# Nanobody mutations against Halorhodospira halochloris MoaD

The target was the molybdenum cofactor biosynthesis protein MoaD from Halorhodospira halochloris.

Target sequence: MSTTKEHIAVYIEFFGAFREYGTGVELSLESGCRAEQVKLALESTIGSGAANLLTHSVLADEEQILGPDWQLDKPAHLAILPPVSGG

Starting nanobody (both chains numbered sequentially): QVQLVESGGGLVQAGDSLRLSCAASGRSISNLNLGWFRQALGKEREFVAVISWSGGSTYYTDSVKGRFTISRDNAKNTVYLQMNSLKPEDTAVYYCARLFVFNRNYAYDESNYDYWGQGTQVTVSS

The predicted pose of the binder on its target:
């Protein structure tokens, strides 16, 4: 039944150190993508120079930090947040 | 997109109270986490307070706890900062901004805020 996968628009707003890459980017991603897959697509878009930063970064929507069980199921406005420094 | 405009600043004496307003246009604040920063002359901008979109949670920097109260009025599309027992060290330009996700690990760093207003000056004299 689902041999053709829907693509869903995802806008990722850049914060912290990610601001050197711009204000944000829109991606078109398959339904069911998990947060780590979204980060890989983001890396492909902004360049492999961001790989280490992305590894230690988290995605969030306007309500919460996205966990490992999150899946893309509808158009989303997300943020990419760099690692928290020790304070 | 949202535009934030601060108002209510002025010159007051130490011990006085002042209420700042952050009026939003373009979007309802009912789904926005909104906060206040301040910048004294010659210093970096520092976090003051933030309120969650639901109004159920707030964070304050230590130096203002017990003196400042952040609140929201969704009907007026406005967030307020009530500043009591003002001190000369509260003198600064106060800015309103949106925190993308309400989380204490990100709330204190200005780089996680956007839609910055132009600021309102508060001056507290001895």
């Amino acid at each position: 039944m689902s041999t053709t996968k829907e693509h869903i628009a995802v806008y990722i707003e850049f914060f912290g150190a990610f601001r050197e890459y711009g204000t944000g980017v829109e991606l078109s991603l398959e339904s069911g993508c998990r947060a780590e897959q979204v980060k890989l697509a983001l890396e492909s878009t902004i360049g492999s120079g961001a790989a280490n930063l992305l590894t230690h970064s988290v995605l969030a929507d306007e309500e919460q930090i996205l966990g490992p069980d999150w899946q893309l199921d509808k158009p989303a406005h997300l943020a990419i947040l760099p690692p928290v420094s020790g304070g | 997109q949202v535009q934030l405009v601060e108002s209510g600043g002025g010159l007051v004496q130490a011990g006085d109270s002042l209420r700042l307003s952050c009026a939003a246009s373009g979007r309802s604040i009912s789904n926005l986490n909104l906060g206040w920063f301040r910048q004294a002359l010659g210093k970096e901008r520092e976090f003051v307070a933030v309120i969650s979109w639901s109004g159920g949670s707030t964070y304050y920097t230590d130096s203002v706890k017990g003196r400042f109260t952040i609140s929201r009025d969704n009907a007026k599309n406005t967030v307020y900062l009530q500043m009591n027992s003002l001190k000369p060290e509260d003198t600064a330009v106060y800015y309103c901004a949106r925190l993308f996700v309400f989380n204490r690990n990100y709330a204190y760093d200005e780089s996680n805020y956007d839609y910055w207003g132009q600021g309102t000056q508060v001056t507290v004299s001895s």

All structures and binding changes described here were computational predictions, not measurements.

## F to M at position 100

The first mutant, F to M at position 100 in CDR3, scored far below the starting design, which remained the reference. The binder's F100 had rested against target F15, D61, E62, H77, L78 and A79. With methionine, the complex could not be modelled reliably. A flexible chain may have been a poor substitute for a flat, rigid ring across so broad a patch.

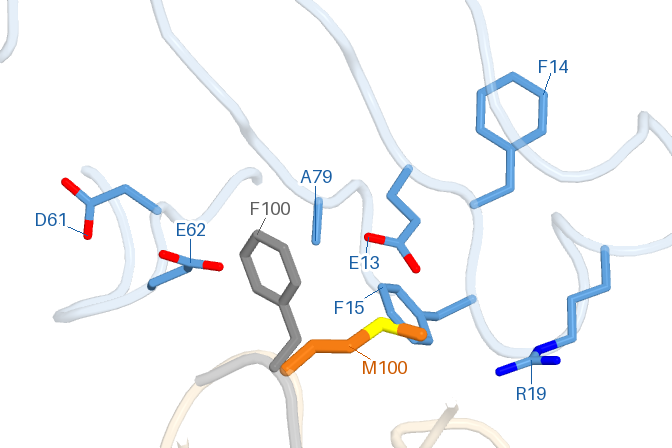
F to M at position 100, overlaid on the reference pose near target F15, D61, E62 and A79, with the old side chain gray, the new one orange and target residues blue. Here and below, any dashes link polar atoms that lie close in one sampled model; the description keeps to bonds found in a majority of the models.

## R to K at position 98 and F to A at position 100

Combining R to K at position 98 with F to A at position 100 was predicted to be strongly deleterious. In the reference, R98 of CDR3 formed salt bridges with target E13 and E62. Lysine kept the charge without arginine's broad hydrogen-bonding group, and alanine removed the nearby ring. The mutant had no dependable binding pose, and the effects of the two mutations could not be separated.

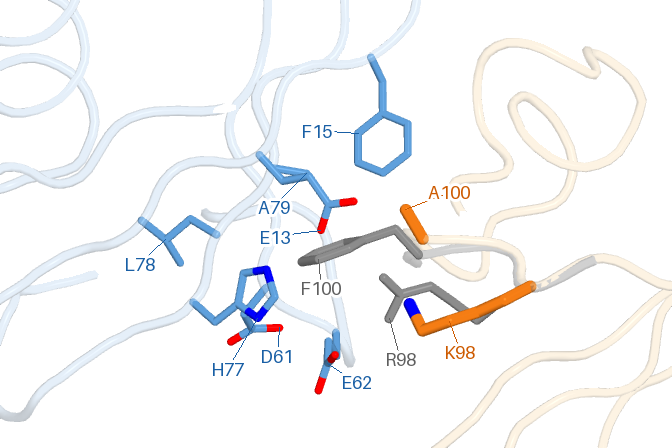
R to K at position 98 and F to A at position 100, overlaid on the reference pose near target E13, F15, E62 and A79.

## N to V at position 112

With N to V at position 112 in CDR3, the nanobody outperformed the reference in silico by a wide margin. The asparagine had only grazed target F15, G16 and L81, whereas valine settled against F15 and L81. The binder's F100 also picked up a contact with target E13. A small nonpolar side chain probably suited this greasy surface better than an amide that needed hydrogen-bonding partners. This mutant became the reference.

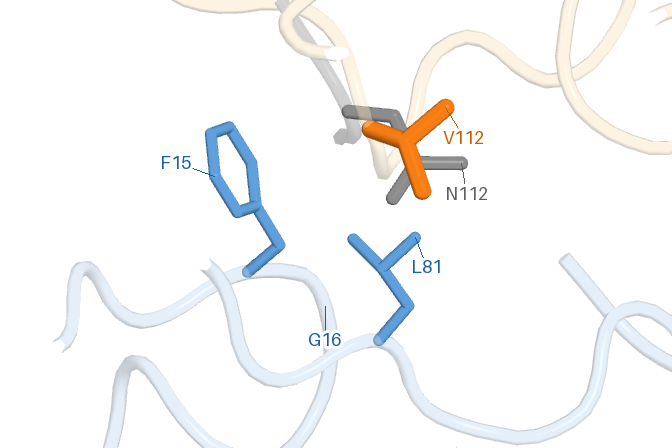
N to V at position 112, with target F15, G16 and L81.

## F to Y at position 100

Changing F to Y at position 100 was predicted to destabilize the complex and was not kept. Tyrosine stayed against target F15, D61, E62 and A79 and formed a hydrogen bond to the H77 backbone, but lost the ring's packing with E13, H77 and L78. Elsewhere, binder Y106 reached target V58. The added hydroxyl may have shifted the ring enough to cost more than the hydrogen bond returned.

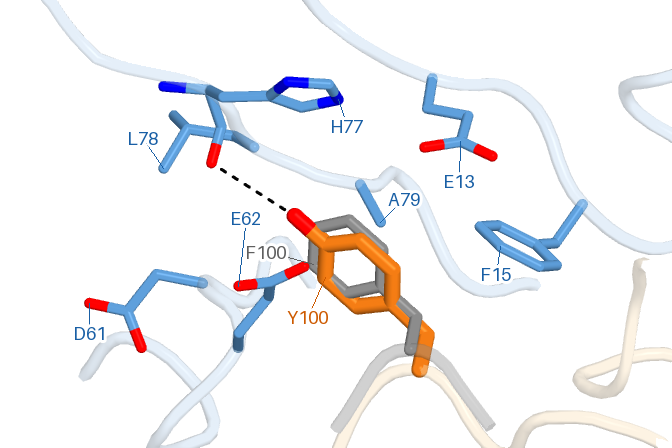
F to Y at position 100, with target F15, E62, H77, L78 and A79.

## N to Y at position 33

The mutant carrying N to Y at position 33 in CDR1 underperformed badly in silico. The binder's asparagine had made only marginal contact with target E62, and tyrosine left the binding pose uncertain. A large ring might have crowded E62, the salt-bridge partner of binder R27 and R98, but the contacts did not establish a cause.

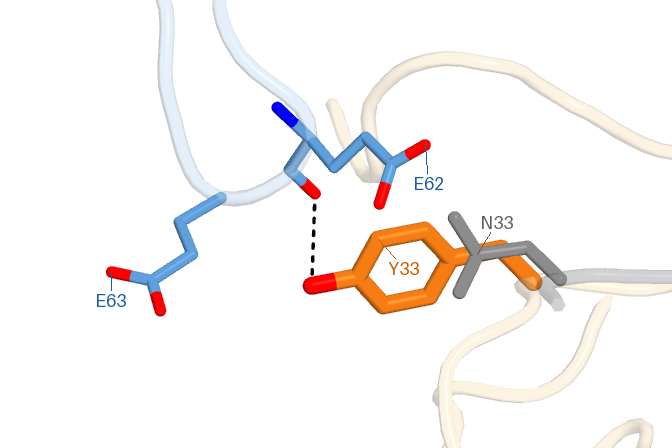
N to Y at position 33, with target E62 and E63.

## V to R at position 101

V to R at position 101 in CDR3 scored far below the reference. The binder's valine had sat against target A60, E63 and Q64, and no trustworthy pose emerged with arginine. Although the target offered acidic residues nearby, a long, charged side chain may not have fitted where the compact valine did.

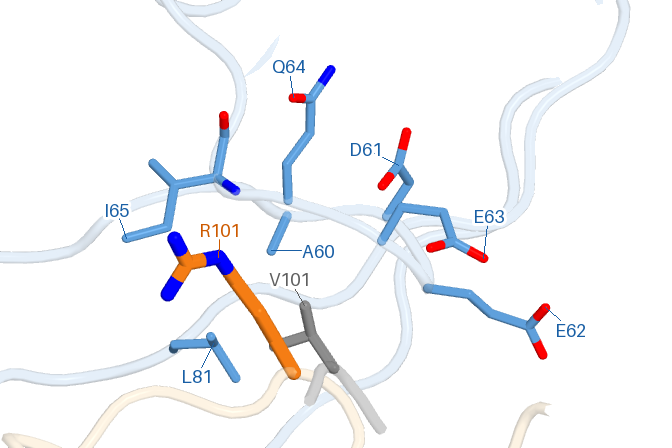
V to R at position 101, with target A60, E63 and Q64.

## R to Y at position 98 and N to H at position 105

A large destabilization was predicted for R to Y at position 98 together with N to H at position 105, both in CDR3. Tyrosine could not replace the arginine's salt bridges to target E13 and E62, while the binder's N105 had merely brushed target V84. The mutant could not be placed reliably on the target. Losing the positive charge was a plausible cause, though this pair did not isolate it.

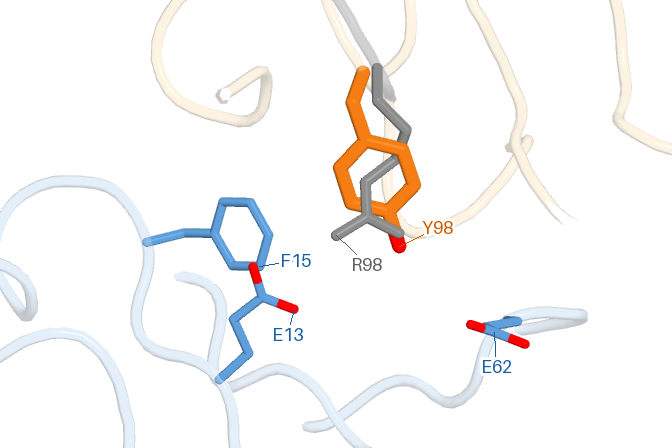
The R to Y mutation at position 98, with target E13, F15 and E62.

## F to V at position 100

The mutation F to V at position 100 was predicted to be highly deleterious, and its binding pose was unresolved. Valine was nonpolar but probably too short to cover the ring's footprint, which took in target E13, F15, D61, E62 and H77 through A79. Hydrophobicity alone did not seem sufficient here.

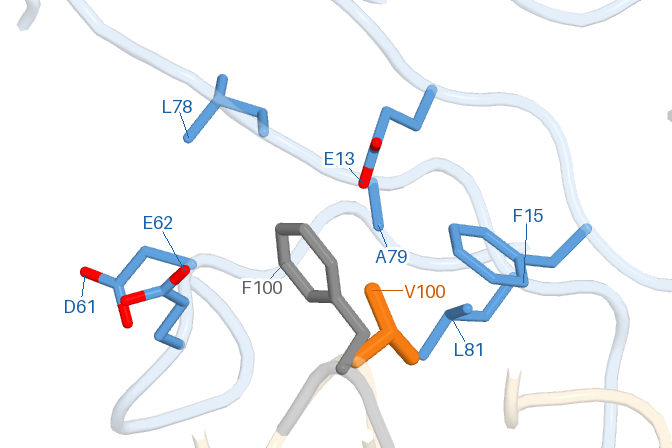
F to V at position 100, with target F15, D61, E62, L78 and A79.

## N to W at position 33 and F to M at position 100

Pairing N to W at position 33 with F to M at position 100 gave a mutant that scored far below the reference. It added bulk where the binder had lightly met target E62 and removed the ring lying against target F15 and A79. No credible pose resulted. Methionine alone had already fared poorly in the starting design, so little could be concluded about the tryptophan.

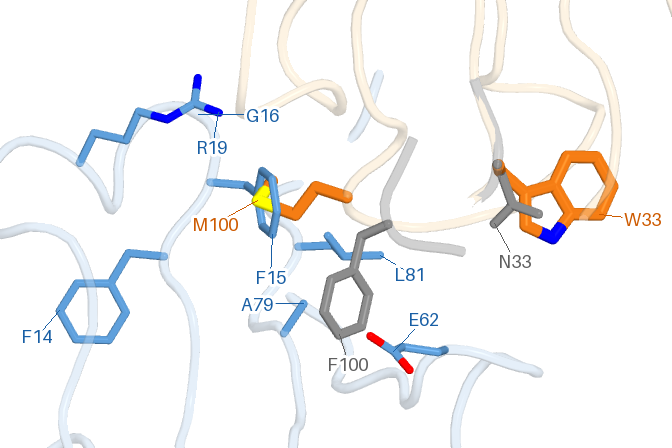
N to W at position 33 and F to M at position 100, overlaid on the reference pose near target F15, E62 and A79.

## N to H at position 105 and D to H at position 109

Together, N to H at position 105 and D to H at position 109 in CDR3 were predicted to stabilize the complex. Both original residues had only skimmed target V84, and both histidines lay against it. Binder H109 also contacted target S85 and formed a hydrogen bond to its backbone, while binder Y106 gained target V58. The rings probably covered the valine better than the smaller polar groups had, although neither mutation could be credited alone. Both joined V112 in the new reference.

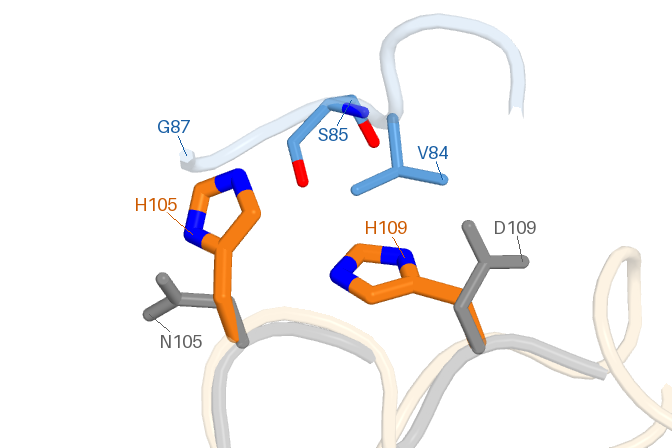
N to H at position 105 and D to H at position 109, with target V84 and S85.

## D to S at position 114

D to S at position 114 in CDR3 outperformed the reference in silico and was carried forward. The binder's aspartate had contacted target F15, but it also held a negative charge close to target E13. Serine made only faint contact with either. Relief of the charge repulsion apparently outweighed the lost packing.

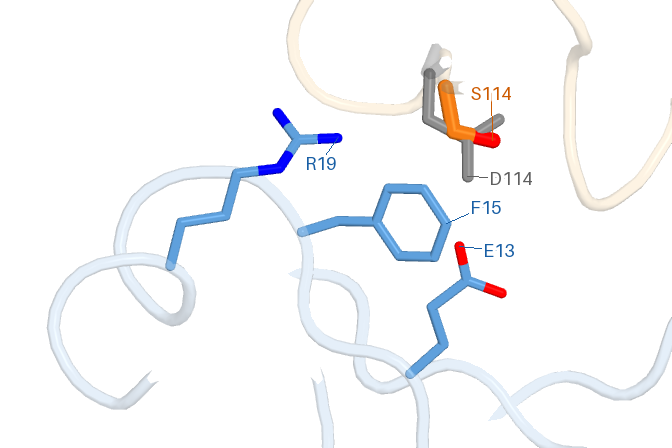
D to S at position 114, with target E13, F15 and R19.

## F to K at position 100

Substituting F to K at position 100 was predicted to destabilize the complex severely. Lysine kept contact with target F15, E62 and A79 but gave up D61, H77 and L78. It formed a salt bridge with E62, while binder R98 lost its own bridge to that residue. The mutant thus appeared to trade one ion pair for another while sacrificing much of the ring's coverage.

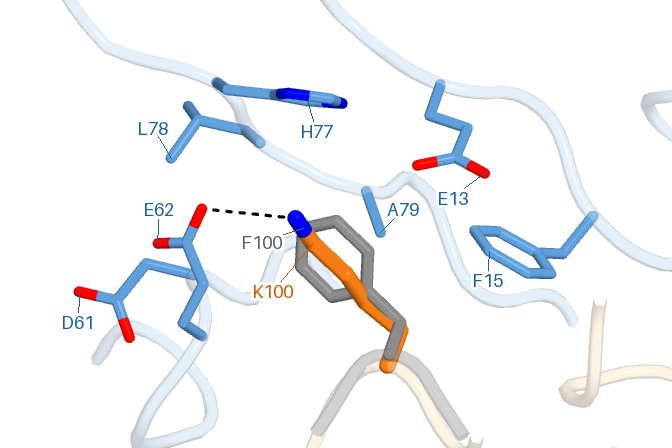
F to K at position 100, with target F15, D61, E62 and A79.

## F to P at position 100

The mutant with F to P at position 100 fell far below the reference in silico. Proline retained only target F15 and A79 from the original patch. Elsewhere, binder N33 formed a hydrogen bond to the backbone of target E62, binder W53 met target E63, and binder S114 leaned on target F15. These gains did not compensate, probably because proline left much of the site unfilled and constrained the loop.

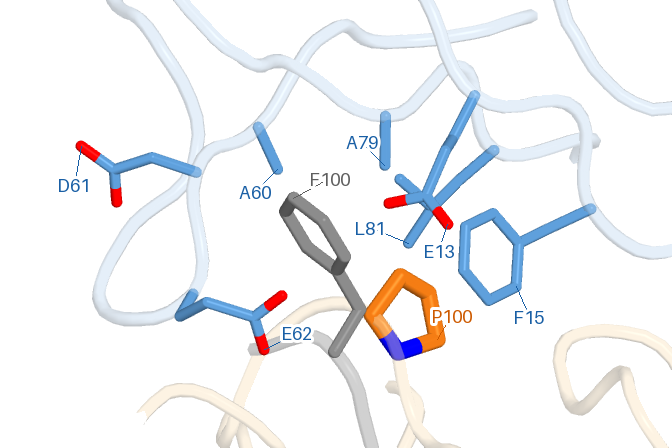
F to P at position 100, with target F15, E62 and A79.

## F to W at position 100

F to W at position 100 was also predicted to be strongly deleterious. Tryptophan kept all of the phenylalanine's target partners, added A60, and formed hydrogen bonds to the backbone of A60 and D61. However, binder R98 lost its salt bridge to target E13. The larger ring may have disturbed that arginine, though the contacts did not fully explain so large a drop.

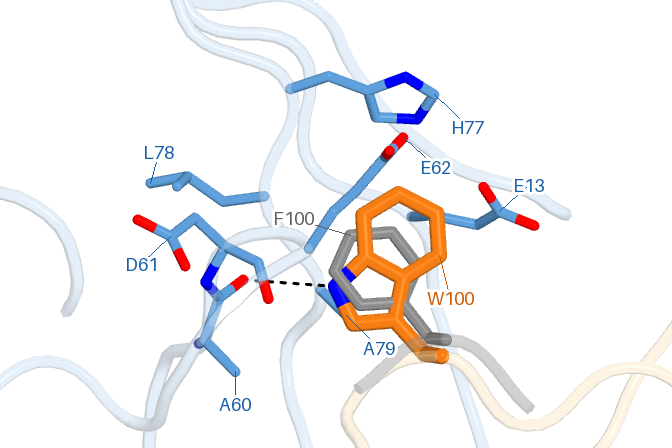
F to W at position 100, with target E13, A60, D61 and E62.

## S to Y at position 111

The nanobody scored below the reference with S to Y at position 111 in CDR3. The serine's backbone had formed hydrogen bonds with the backbone of target G16 and with target R19. Tyrosine preserved both, lay against target G16, P82 and V84, and added hydrogen bonds to the backbone of P82, P83 and V84. The contacts did not account for the decline, and the serine was retained.

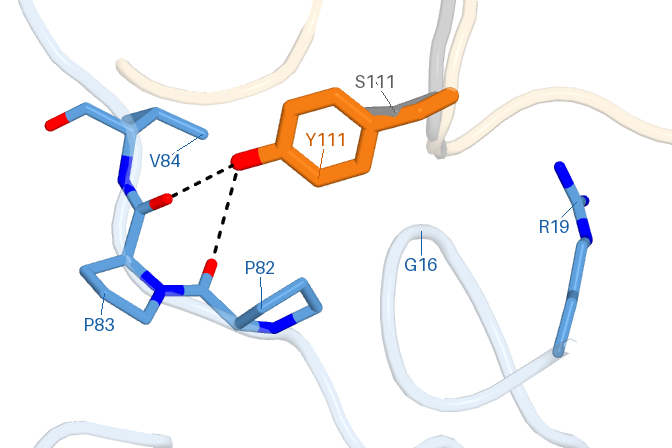
S to Y at position 111, with target G16, R19, P82, P83 and V84.

## V to Y at position 101

Introducing V to Y at position 101 was predicted to be deleterious. Valine had contacted target A60 and Q64, whereas tyrosine left A60 and spread over E63, Q64, I65 and L81. Binder S114 gained a hydrogen bond to target E13, but binder Y106 lost target V58 and I65. The new ring seemed to compete with Y106 for space. As with arginine, the result suggested that this position suited a compact residue.

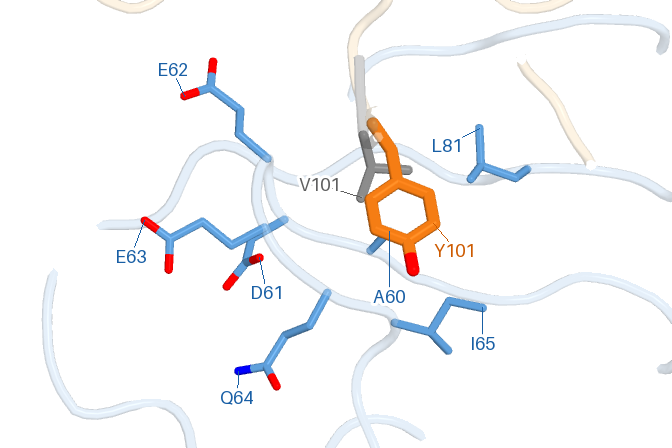
V to Y at position 101, with target A60, Q64, I65 and L81.

## Y to V at position 113

For Y to V at position 113 in CDR3, the prediction was a large destabilization, with no reliable pose. The binder's tyrosine had engaged target R19 through a backbone hydrogen bond, which valine could in principle also make. The contacts therefore offered no explanation, although the ring may have supported the shape of the loop.

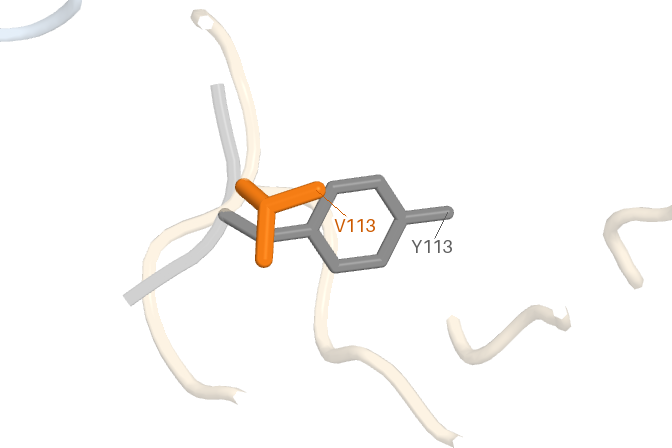
Y to V at position 113, with no target residue close enough to be drawn.

## Y to V at position 106

Y to V at position 106 in CDR3 markedly underperformed the reference in silico. The tyrosine had spanned target V58, I65, L81 and V84, while valine came only fleetingly near I65 and V84. Binder H105 also lost its packing against V84. A large side chain was probably needed to cover this hydrophobic surface and hold the neighboring histidine in place.

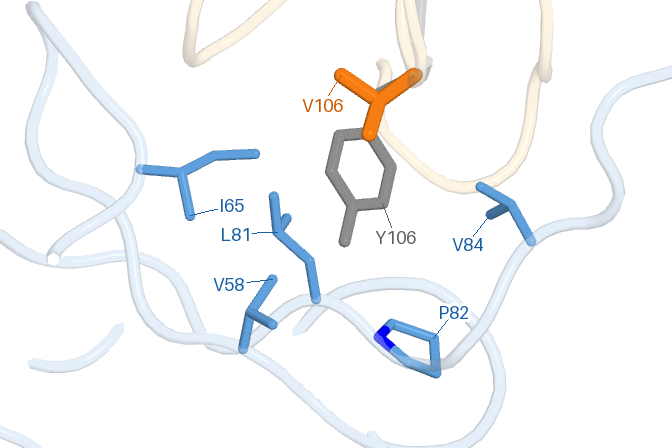
Y to V at position 106, with target V58, I65, L81 and V84.

## The final design and what the predictions favored

The best design combined N to V at position 112, N to H at position 105, D to H at position 109 and D to S at position 114. It scored far above the starting nanobody, and its interface was modelled with confidence.

Final sequence: QVQLVESGGGLVQAGDSLRLSCAASGRSISNLNLGWFRQALGKEREFVAVISWSGGSTYYTDSVKGRFTISRDNAKNTVYLQMNSLKPEDTAVYYCARLFVFNRHYAYHESVYSYWGQGTQVTVSS

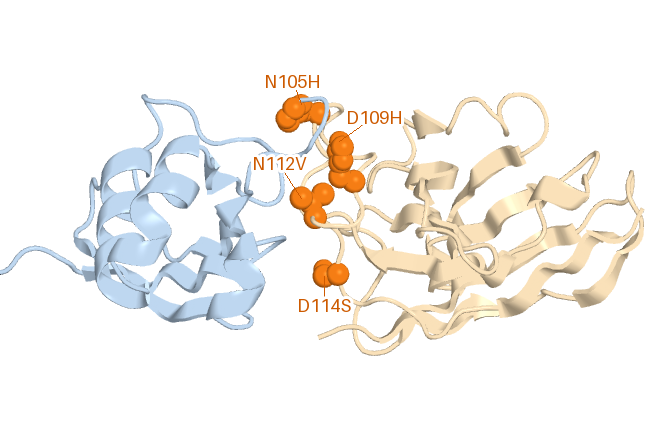
The final complex, with the target pale blue, the binder pale orange and the side chains that differ from the start as orange spheres.

The predictions favored an interface carried mainly by CDR3. At binder position 100 they favored phenylalanine, lying across target F15, D61, E62 and H77 through A79. Every replacement tried there scored lower, with tyrosine the least damaging. Beside it, binder R98 paired with target E13 and E62, and R27 of CDR1 also paired with E62. R98 was replaced only alongside other mutations, and R27 was not tested. Near target E13, a neutral serine at binder position 114 was preferred to aspartate.

On the target's hydrophobic surface, the predictions favored matching side-chain size to the site. That meant a large ring at binder position 106 over target V58, I65, L81 and V84, with compact valines at position 112 against L81 and at position 101 against A60 and Q64. Histidines at positions 105 and 109, introduced as a pair, covered target V84. Binder S111 and Y113 supplied backbone hydrogen bonds in the region of target G16 and R19, and both were best left unchanged.

The predictions argued against the bulkier residues tried at binder positions 33, 101 and 111, against shrinking 106 or 113 to valine, and against a negative charge beside target E13. Extra contacts did not guarantee better predicted binding, particularly when an existing salt bridge or hydrophobic contact was lost along the way.